Side-chain changes in a minibinder against Gar1

The target is the H/ACA RNA-protein complex protein Gar1 from Ignisphaera aggregans.

Target sequence: MRTFSSLGPVEIVTKSKLILVKLDSSRNIPEIGSIVTDANGNYIGKIMDIIGPIDRAYAVIKPRSYAMLSSIKTSTVLFYRPRIQQKYCTSRGKRK

Starting binder sequence: MKKEDFENMSLDEFVEAIIDLLDKEISKNGLYFYKSIALEIAAGRDADFFIEAYRRFKKRFPELIFHKPKSKNLKEYAEIYKEIFEKNQ

This is the structural model for those sequences.
């Protein structure tokens, strides 16, 4: 069964057409490259980066197309799919 | 650490001040906090200031980079950090 976790609300759509979602807490930090969807499961794009301090971090999302942005408003809540293949050693300083 | 404290620093002064703060911080969360806020402040000055600060911080503290954008993407990151800086003033 495929599981999606809440990513958070869209706070900024940049002039360069990137979506910035403010992350809720450090324990909810998704992996870069994760698939991002809306509440209906529609594919929005992929996480390109995680930036900012831990208590005010943003996920930077590259949308699958610029047409998709017309359906994205500030406060729209997005979701992501955790990466399963890293369940053994997922920390950046650990063996895979 | 206040934005006004860094407004008039040269790049060298800014980088040295931030390195001094990072060297004093013993927690991983504090290291990410100071680096992230420093990059937002740098982007608030201008894009070239951000790009050079980013390169110096990456060289000194490579373990604090979740993503290593190629140099052609650094102007895009300057814009992202500036929008965050302006949002959180």
């Amino acid at each position: 069964m495929r599981t999606f976790s809440s990513l958070g609300p869209v706070e900024i759509v940049t002039k360069s057409k990137l979506i910035l979602v403010k992350l809720d807490s450090s324990r909810n930090i998704p992996e870069i490259g994760s698939i991002v969807t809306d509440a209906n499961g529609n594919y929005i794009g992929k996480i390109m980066d995680i930036i900012g301090p831990i208590d005010r971090a943003y996920a930077v999302i590259k949308p699958r197309s610029y047409a998709m942005l017309s359906s994205i408003k500030t406060s729209t809540v997005l979701f992501y799919r955790p990466r399963i293949q890293q369940k053994y050693c997922t920390s950046r300083g650990k063996r895979k | 650490m206040k934005k006004e404290d860094f407004e008039n620093m040269s790049l060298d002064e800014f980088v040295e001040a931030i390195i001094d703060l990072l060297d004093k911080e013993i927690s991983k969360n504090g290291l990410y906090f100071y680096k992230s806020i420093a990059l937002e402040i740098a982007a608030g000055r201008d894009a070239d200031f951000f790009i050079e600060a980013y390169r110096r911080f990456k060289k000194r503290f490579p373990e604090l980079i979740f993503h290593k954008p190629k140099s052609k993407n650094l102007k895009e990151y300057a814009e992202i950090y500036k929008e965050i800086f302006e949002k959180n003033q």

All structures and effects on binding described here are computed predictions, and none has been measured.

Trial 1. Phe33Tyr + His67Ser + Glu83Asp scores far below the starting binder, which serves as the template. In the template, Phe33 rests on target Pro53 and His67 on target Ile32, while Glu83 lies against target Ile12 and Thr14 and hydrogen-bonds to the Lys15 backbone. The shorter aspartate may not reach that backbone, but the variant cannot be placed reliably and no change is isolated.

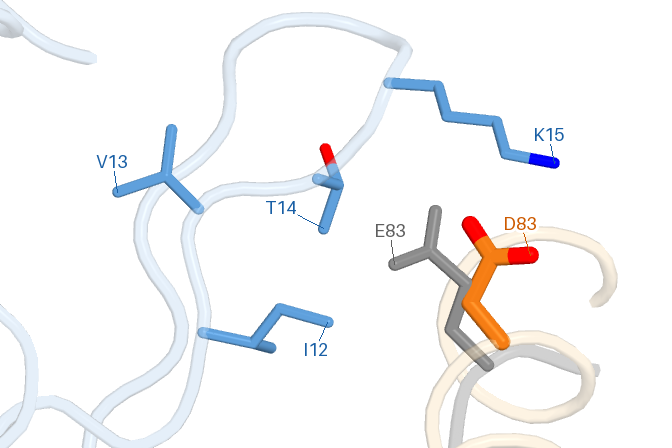
Glu83Asp, with the old side chain in gray, the new one in orange, and target Ile12, Val13, Thr14 and Lys15 in blue. Each close-up shows one of several predicted models, with close polar atoms joined by dashes; the text follows the consensus of the predictions, so the two can differ.

Trial 2. With Phe33Tyr alone, predicted affinity is much lower than the template's. Tyrosine keeps the helix 2 ring that covers target Pro53 and adds a hydroxyl, which is costly to bury without a partner. That cost may apply here, though the model gives no dependable arrangement in which to check.

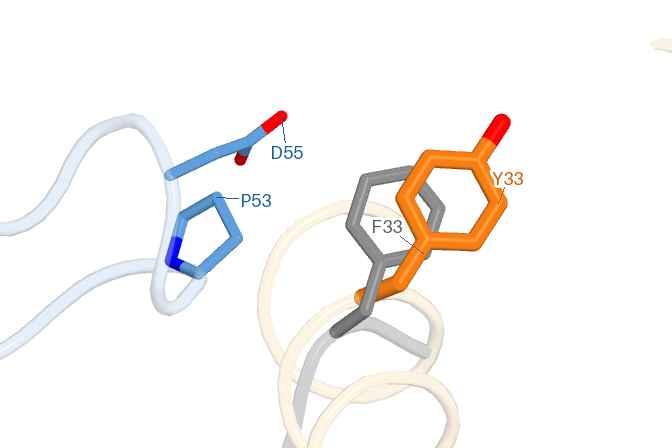
Phe33Tyr, overlaid on the template's pose, near target Pro53 and Asp55.

Trial 3. Glu40Tyr + Tyr81Phe + Lys82Asp underperforms the template by a wide margin in silico. Binder Glu40 loses the charge behind its salt bridge to target Arg56, and Tyr81, which lies on target Ile51, loses its hydroxyl. Binder Lys82 has no lasting contact. The lost ion pair is a plausible cause, but the new contacts are uncertain.

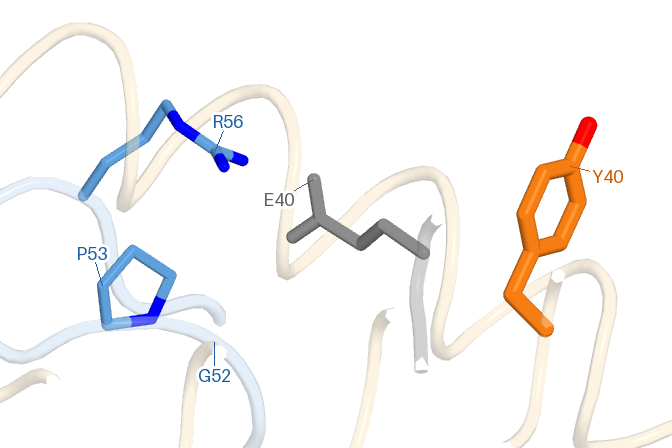
Glu40Tyr, superimposed on the template's pose, with target Gly52, Pro53 and Arg56.

Trial 4. His67Phe scores below the template. This binder loop residue touches target Ile32, so a more hydrophobic ring might seem suitable. Yet the variant finds no well-defined position on Gar1, suggesting that a nonpolar neighbor is not enough to make this a good site for phenylalanine.

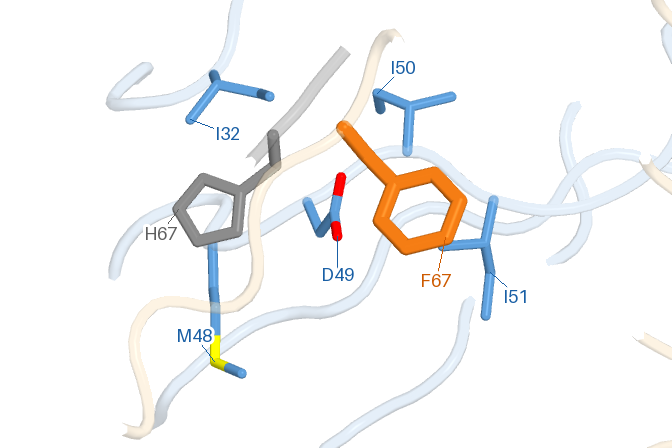
His67Phe, laid onto the template's pose, beside target Ile32 and Met48 through Ile51.

Trial 5. For Phe33Asp + Tyr77Leu + Ile80Met, predicted affinity is far lower than for the template. Aspartate replaces the ring on target Pro53 with a small charged group, leucine cannot keep Tyr77's hydrogen bond to target Asp49, and flexible methionine replaces a branched side chain on target Leu18 and Leu20. Any of these could hurt, and the modelled complex is too uncertain to separate them.

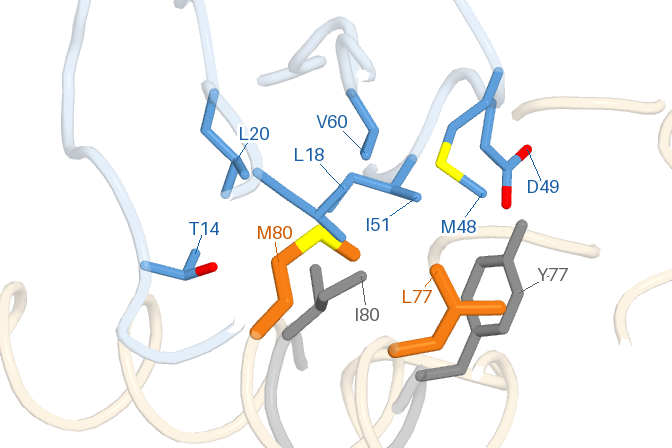
Ile80Met + Tyr77Leu among target residues including Leu18, Leu20, Asp49 and Val60.

Trial 6. Lys3Arg underperforms the template in silico. The change keeps a positive charge in a loop near the binder's N-terminus, where lysine makes no persistent contact with Gar1. The variant has no reliable placement, and the contacts do not explain the result.

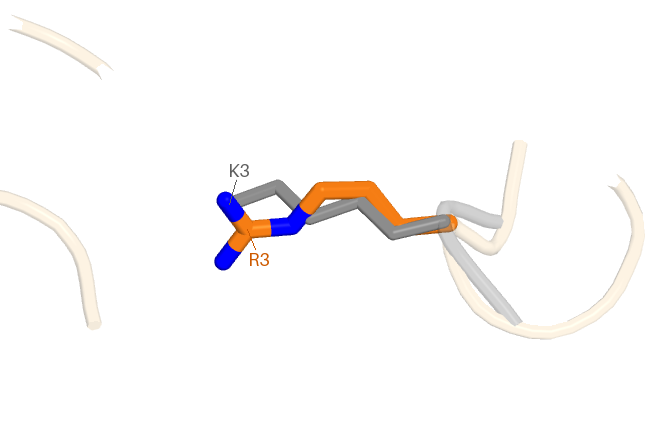
Lys3Arg, overlaid on the template's pose, with no target residue close enough to draw.

Trial 7. Glu40Ile + Tyr81Phe + Glu86Lys scores far below the template. Isoleucine cannot form Glu40's salt bridge with target Arg56, the ring on target Ile51 again loses its hydroxyl, and a charge reverses at binder position 86, which has no steady partner. The new geometry is unresolved, but the overlap with trial 3 casts suspicion on positions 40 and 81.

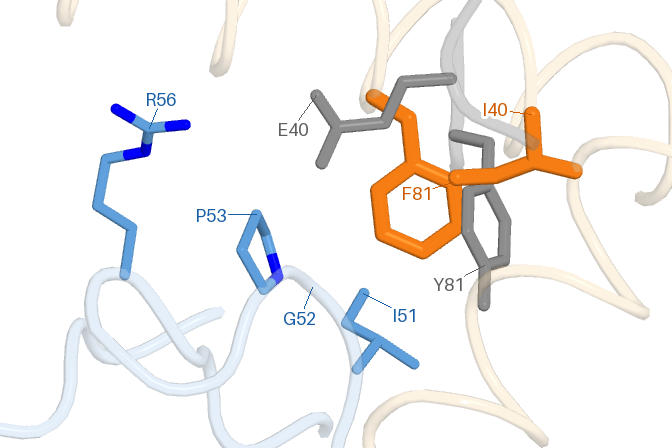
Tyr81Phe + Glu40Ile with target Ile51, Gly52, Pro53 and Arg56.

Trial 8. Ser36Trp + Glu79Thr + Asn88Arg has lower predicted affinity than the template. Binder Ser36 fits against target Gly52 and Pro53, hydrogen-bonding to the glycine backbone. Binder Glu79 only grazes target Ser16, and Asn88 leans on target Arg56. Tryptophan may crowd the target loop and arginine may repel Arg56, although no trustworthy structure confirms either idea.

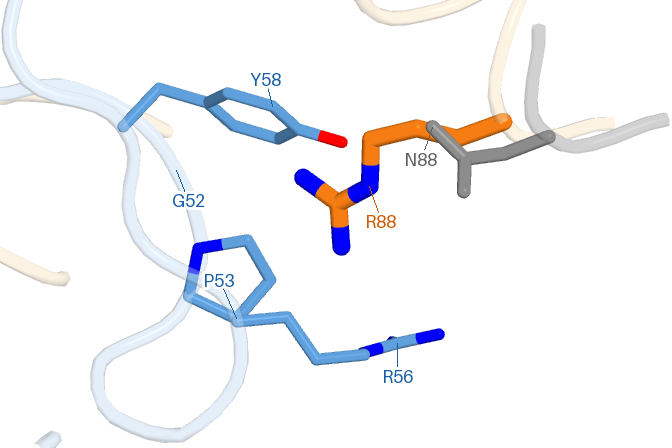
Asn88Arg near target Gly52, Pro53, Arg56 and Tyr58.

Trial 9. Ser36Ala + His67Leu + Tyr81Phe greatly underperforms the template in silico. Each change removes a polar group: the serine hydroxyl bonded to target Gly52, the imidazole beside target Ile32, and the hydroxyl of the ring on target Ile51. Lost hydrogen bonding may contribute, but where this variant sits is unclear.

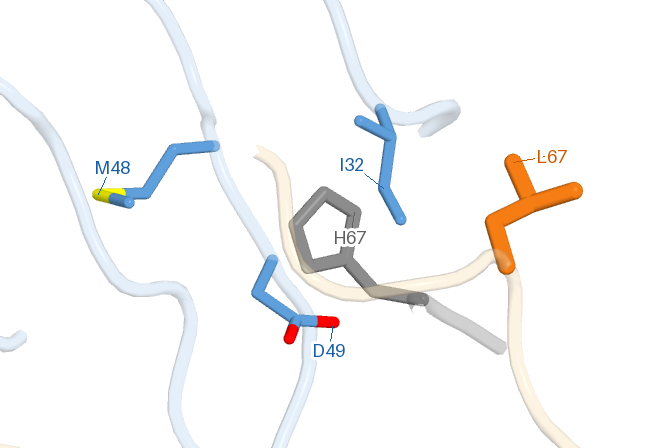
His67Leu beside target Ile32, Met48 and Asp49.

Trial 10. With Glu40Asp + Lys87Glu + Asn88Arg, predicted affinity is much lower than the template's. Aspartate shortens the reach toward target Arg56. Binder Lys87 lies against target Glu11 and Ile12, so glutamate there brings two acids together, while arginine at 88 puts a positive charge by target Arg56. Repulsion is a reasonable inference, though the new contacts are unknown.

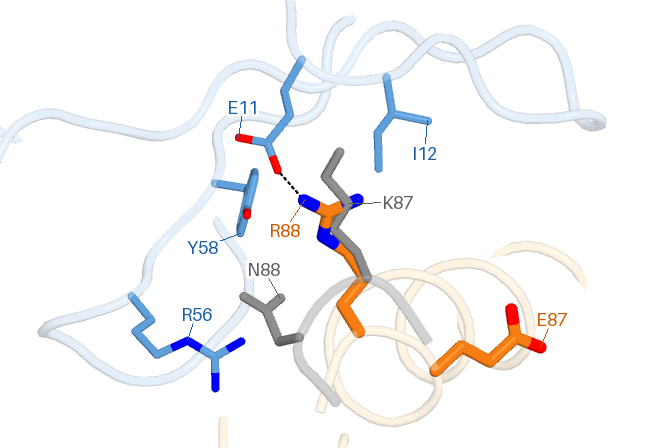
Asn88Arg + Lys87Glu with target Glu11, Ile12, Arg56 and Tyr58.

Trial 11. Glu83Arg scores far below the template. This helix 4 glutamate lies along target Ile12 and Thr14 and accepts a hydrogen bond from the Lys15 backbone. Arginine's side chain is a bulkier, oppositely charged donor, and the variant has no convincing placement. Together with trial 1, this suggests a need for an acceptor of glutamate's length.

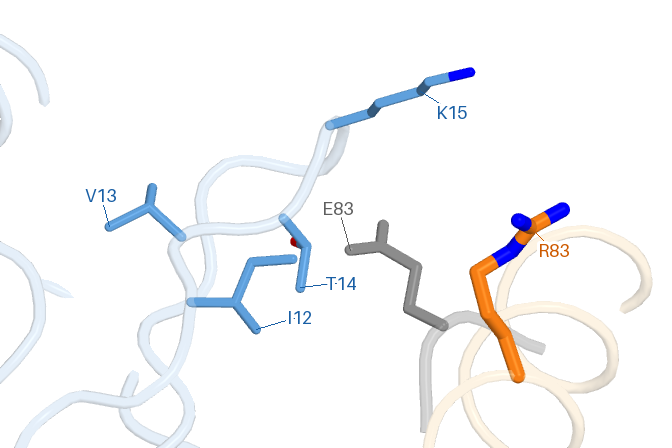
Glu83Arg against target Ile12, Val13, Thr14 and Lys15.

Trial 12. Lys87His underperforms the template in silico. Near the end of helix 4, lysine offers a positive charge to target Glu11 and a hydrocarbon stem to target Ile12. The shorter, mostly neutral histidine may replace these poorly in this template, but its contacts cannot be assigned.

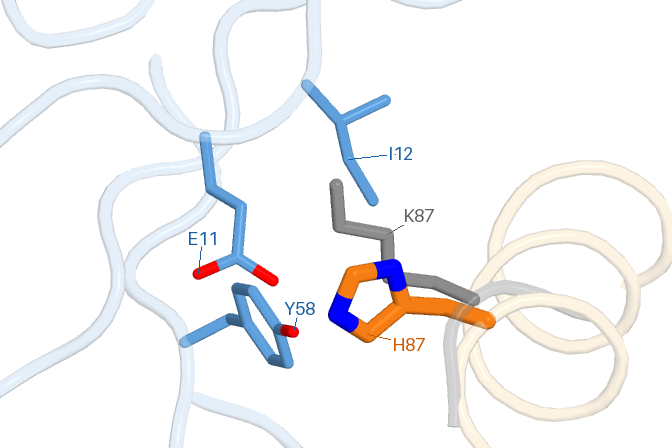
Lys87His, laid onto the template's pose, near target Glu11, Ile12 and Tyr58.

Trial 13. Glu76Asn gives far lower predicted affinity than the template. Binder Glu76 rests on target Leu18 from helix 4. Asparagine is shorter, uncharged and less favorable in helices, so it could weaken either that contact or the helix itself. The prediction is too ill-defined to say which.

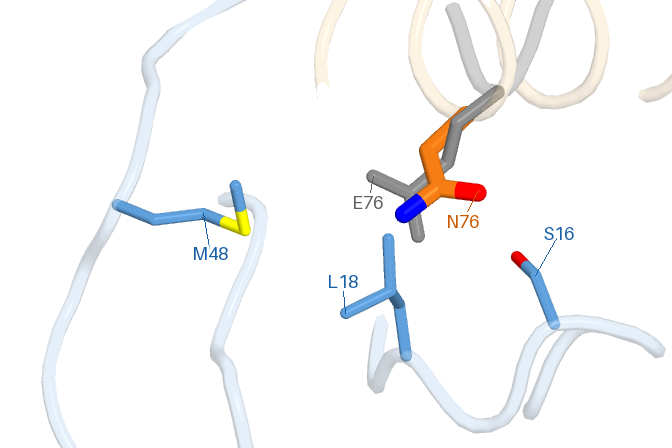
Glu76Asn with target Ser16, Leu18 and Met48.

Trial 14. Phe33Tyr + His67Ser + Lys87His scores above the template, and all three changes carry forward as the new template. Tyr33 stays on target Pro53, and Ser67 gives up target Ile32 for a glancing touch on Asp49. His87 keeps the contacts with target Glu11 and Ile12 and adds a hydrogen bond to Glu11, while binder Asn88 gains one to target Tyr58. These bonds may secure the end of helix 4. Since Phe33Tyr and Lys87His each lose ground alone, their effects appear to depend on context. His67Ser is not tested alone and cannot take sole credit.

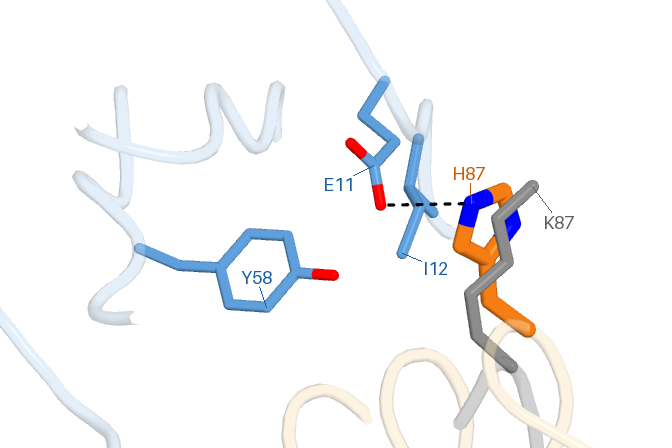
Lys87His beside target Glu11, Ile12 and Tyr58.

Trial 15. Glu40Arg + Lys68Arg + Tyr77Phe heavily underperforms the new template in silico. In that template, Glu40 only brushes target Pro53, Lys68 has no stable partner, and Tyr77 covers target Met48 and Asp49, hydrogen-bonding to the latter. Phenylalanine cannot make that bond, and arginine at 40 may repel target Arg56. Without a reliable complex, both explanations remain tentative.

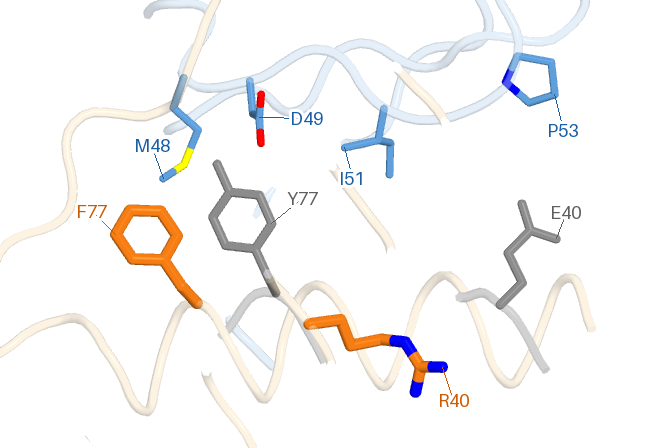
Tyr77Phe + Glu40Arg with target Met48, Asp49, Ile51 and Pro53.

Trial 16. Glu76Asn + Tyr81Trp + Asn88Tyr scores far below the template. The first change, next to target Leu18, is already costly alone in trial 13. The others enlarge the ring on target Ile51 and replace the amide bonded to target Tyr58. Crowding may add to the loss, though the variant's fit is undetermined.

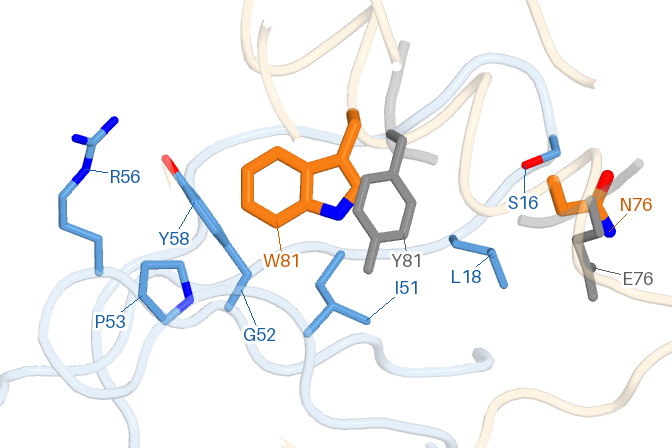
Tyr81Trp + Glu76Asn among target residues including Leu18, Ile51 and Tyr58.

Trial 17. With Pro69Met, predicted affinity is much higher than the template's, and the change is kept. The loop proline touches target Asp49, whereas methionine has no consistent target contact. The gains appear elsewhere: binder Tyr33 now meets and hydrogen-bonds to target Asp55, and binder Lys68 settles against target Ile32. The benefit is probably indirect, perhaps because removing proline's backbone constraint lets the loop and its neighbors adjust.

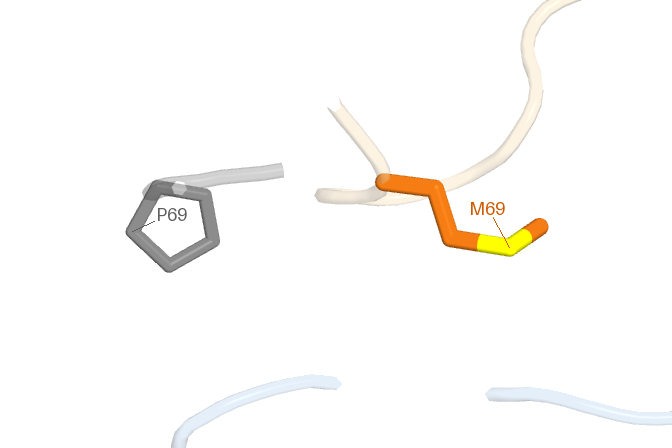
Pro69Met, with the old binder laid onto the new pose and no target residue close enough to draw.

The best design carries Phe33Tyr + His67Ser + Pro69Met + Lys87His. It scores far above the starting binder, and its interface is predicted with confidence.

Final binder sequence: MKKEDFENMSLDEFVEAIIDLLDKEISKNGLYYYKSIALEIAAGRDADFFIEAYRRFKKRFPELIFSKMKSKNLKEYAEIYKEIFEHNQ

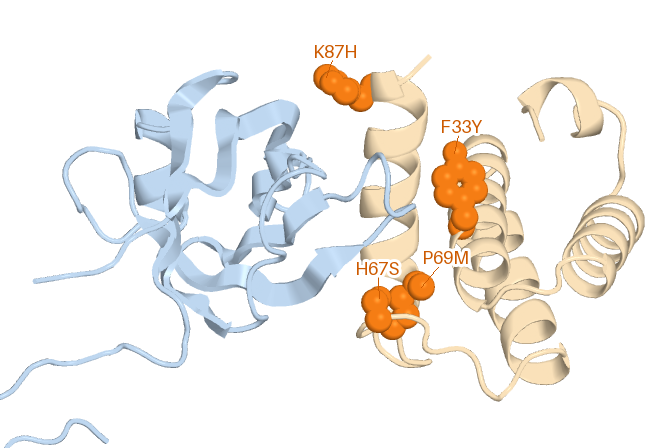
The whole final complex, with Gar1 in pale blue, the binder in pale orange and the side chains that differ from the start as orange spheres.

Against Gar1, the predictions favor a helix that lays nonpolar surface across the target's strands. Binder Ile80, Tyr81 and Ile84 together cover target Leu18, Leu20, Ile51, Tyr58 and Val60. Around them, polar side chains supply hydrogen bonds: binder Tyr77 to target Asp49, Glu79 to target Ser16, Glu83 to the target's Lys15 backbone, His87 to target Glu11, and Asn88 to target Tyr58.

On helix 2, the favored pattern is an aromatic ring at 33 and a small serine at 36 against target Pro53, with Ile37 alongside and glutamate at 40 paired with target Arg56. In the binder loop, methionine is preferred to proline at 69, with Ser67 and the Lys68 backbone bonding to target Asp49. Tyr33 and His87 are supported as a combination with Ser67, and neither helps singly.

The predictions argue most directly against asparagine at binder position 76, arginine at 83, phenylalanine at 67 and, for unclear reasons, arginine at 3. Evidence from combined changes also discourages removing the hydroxyls at 36, 77 and 81, replacing Glu40, or placing like charges beside target Glu11 and Arg56.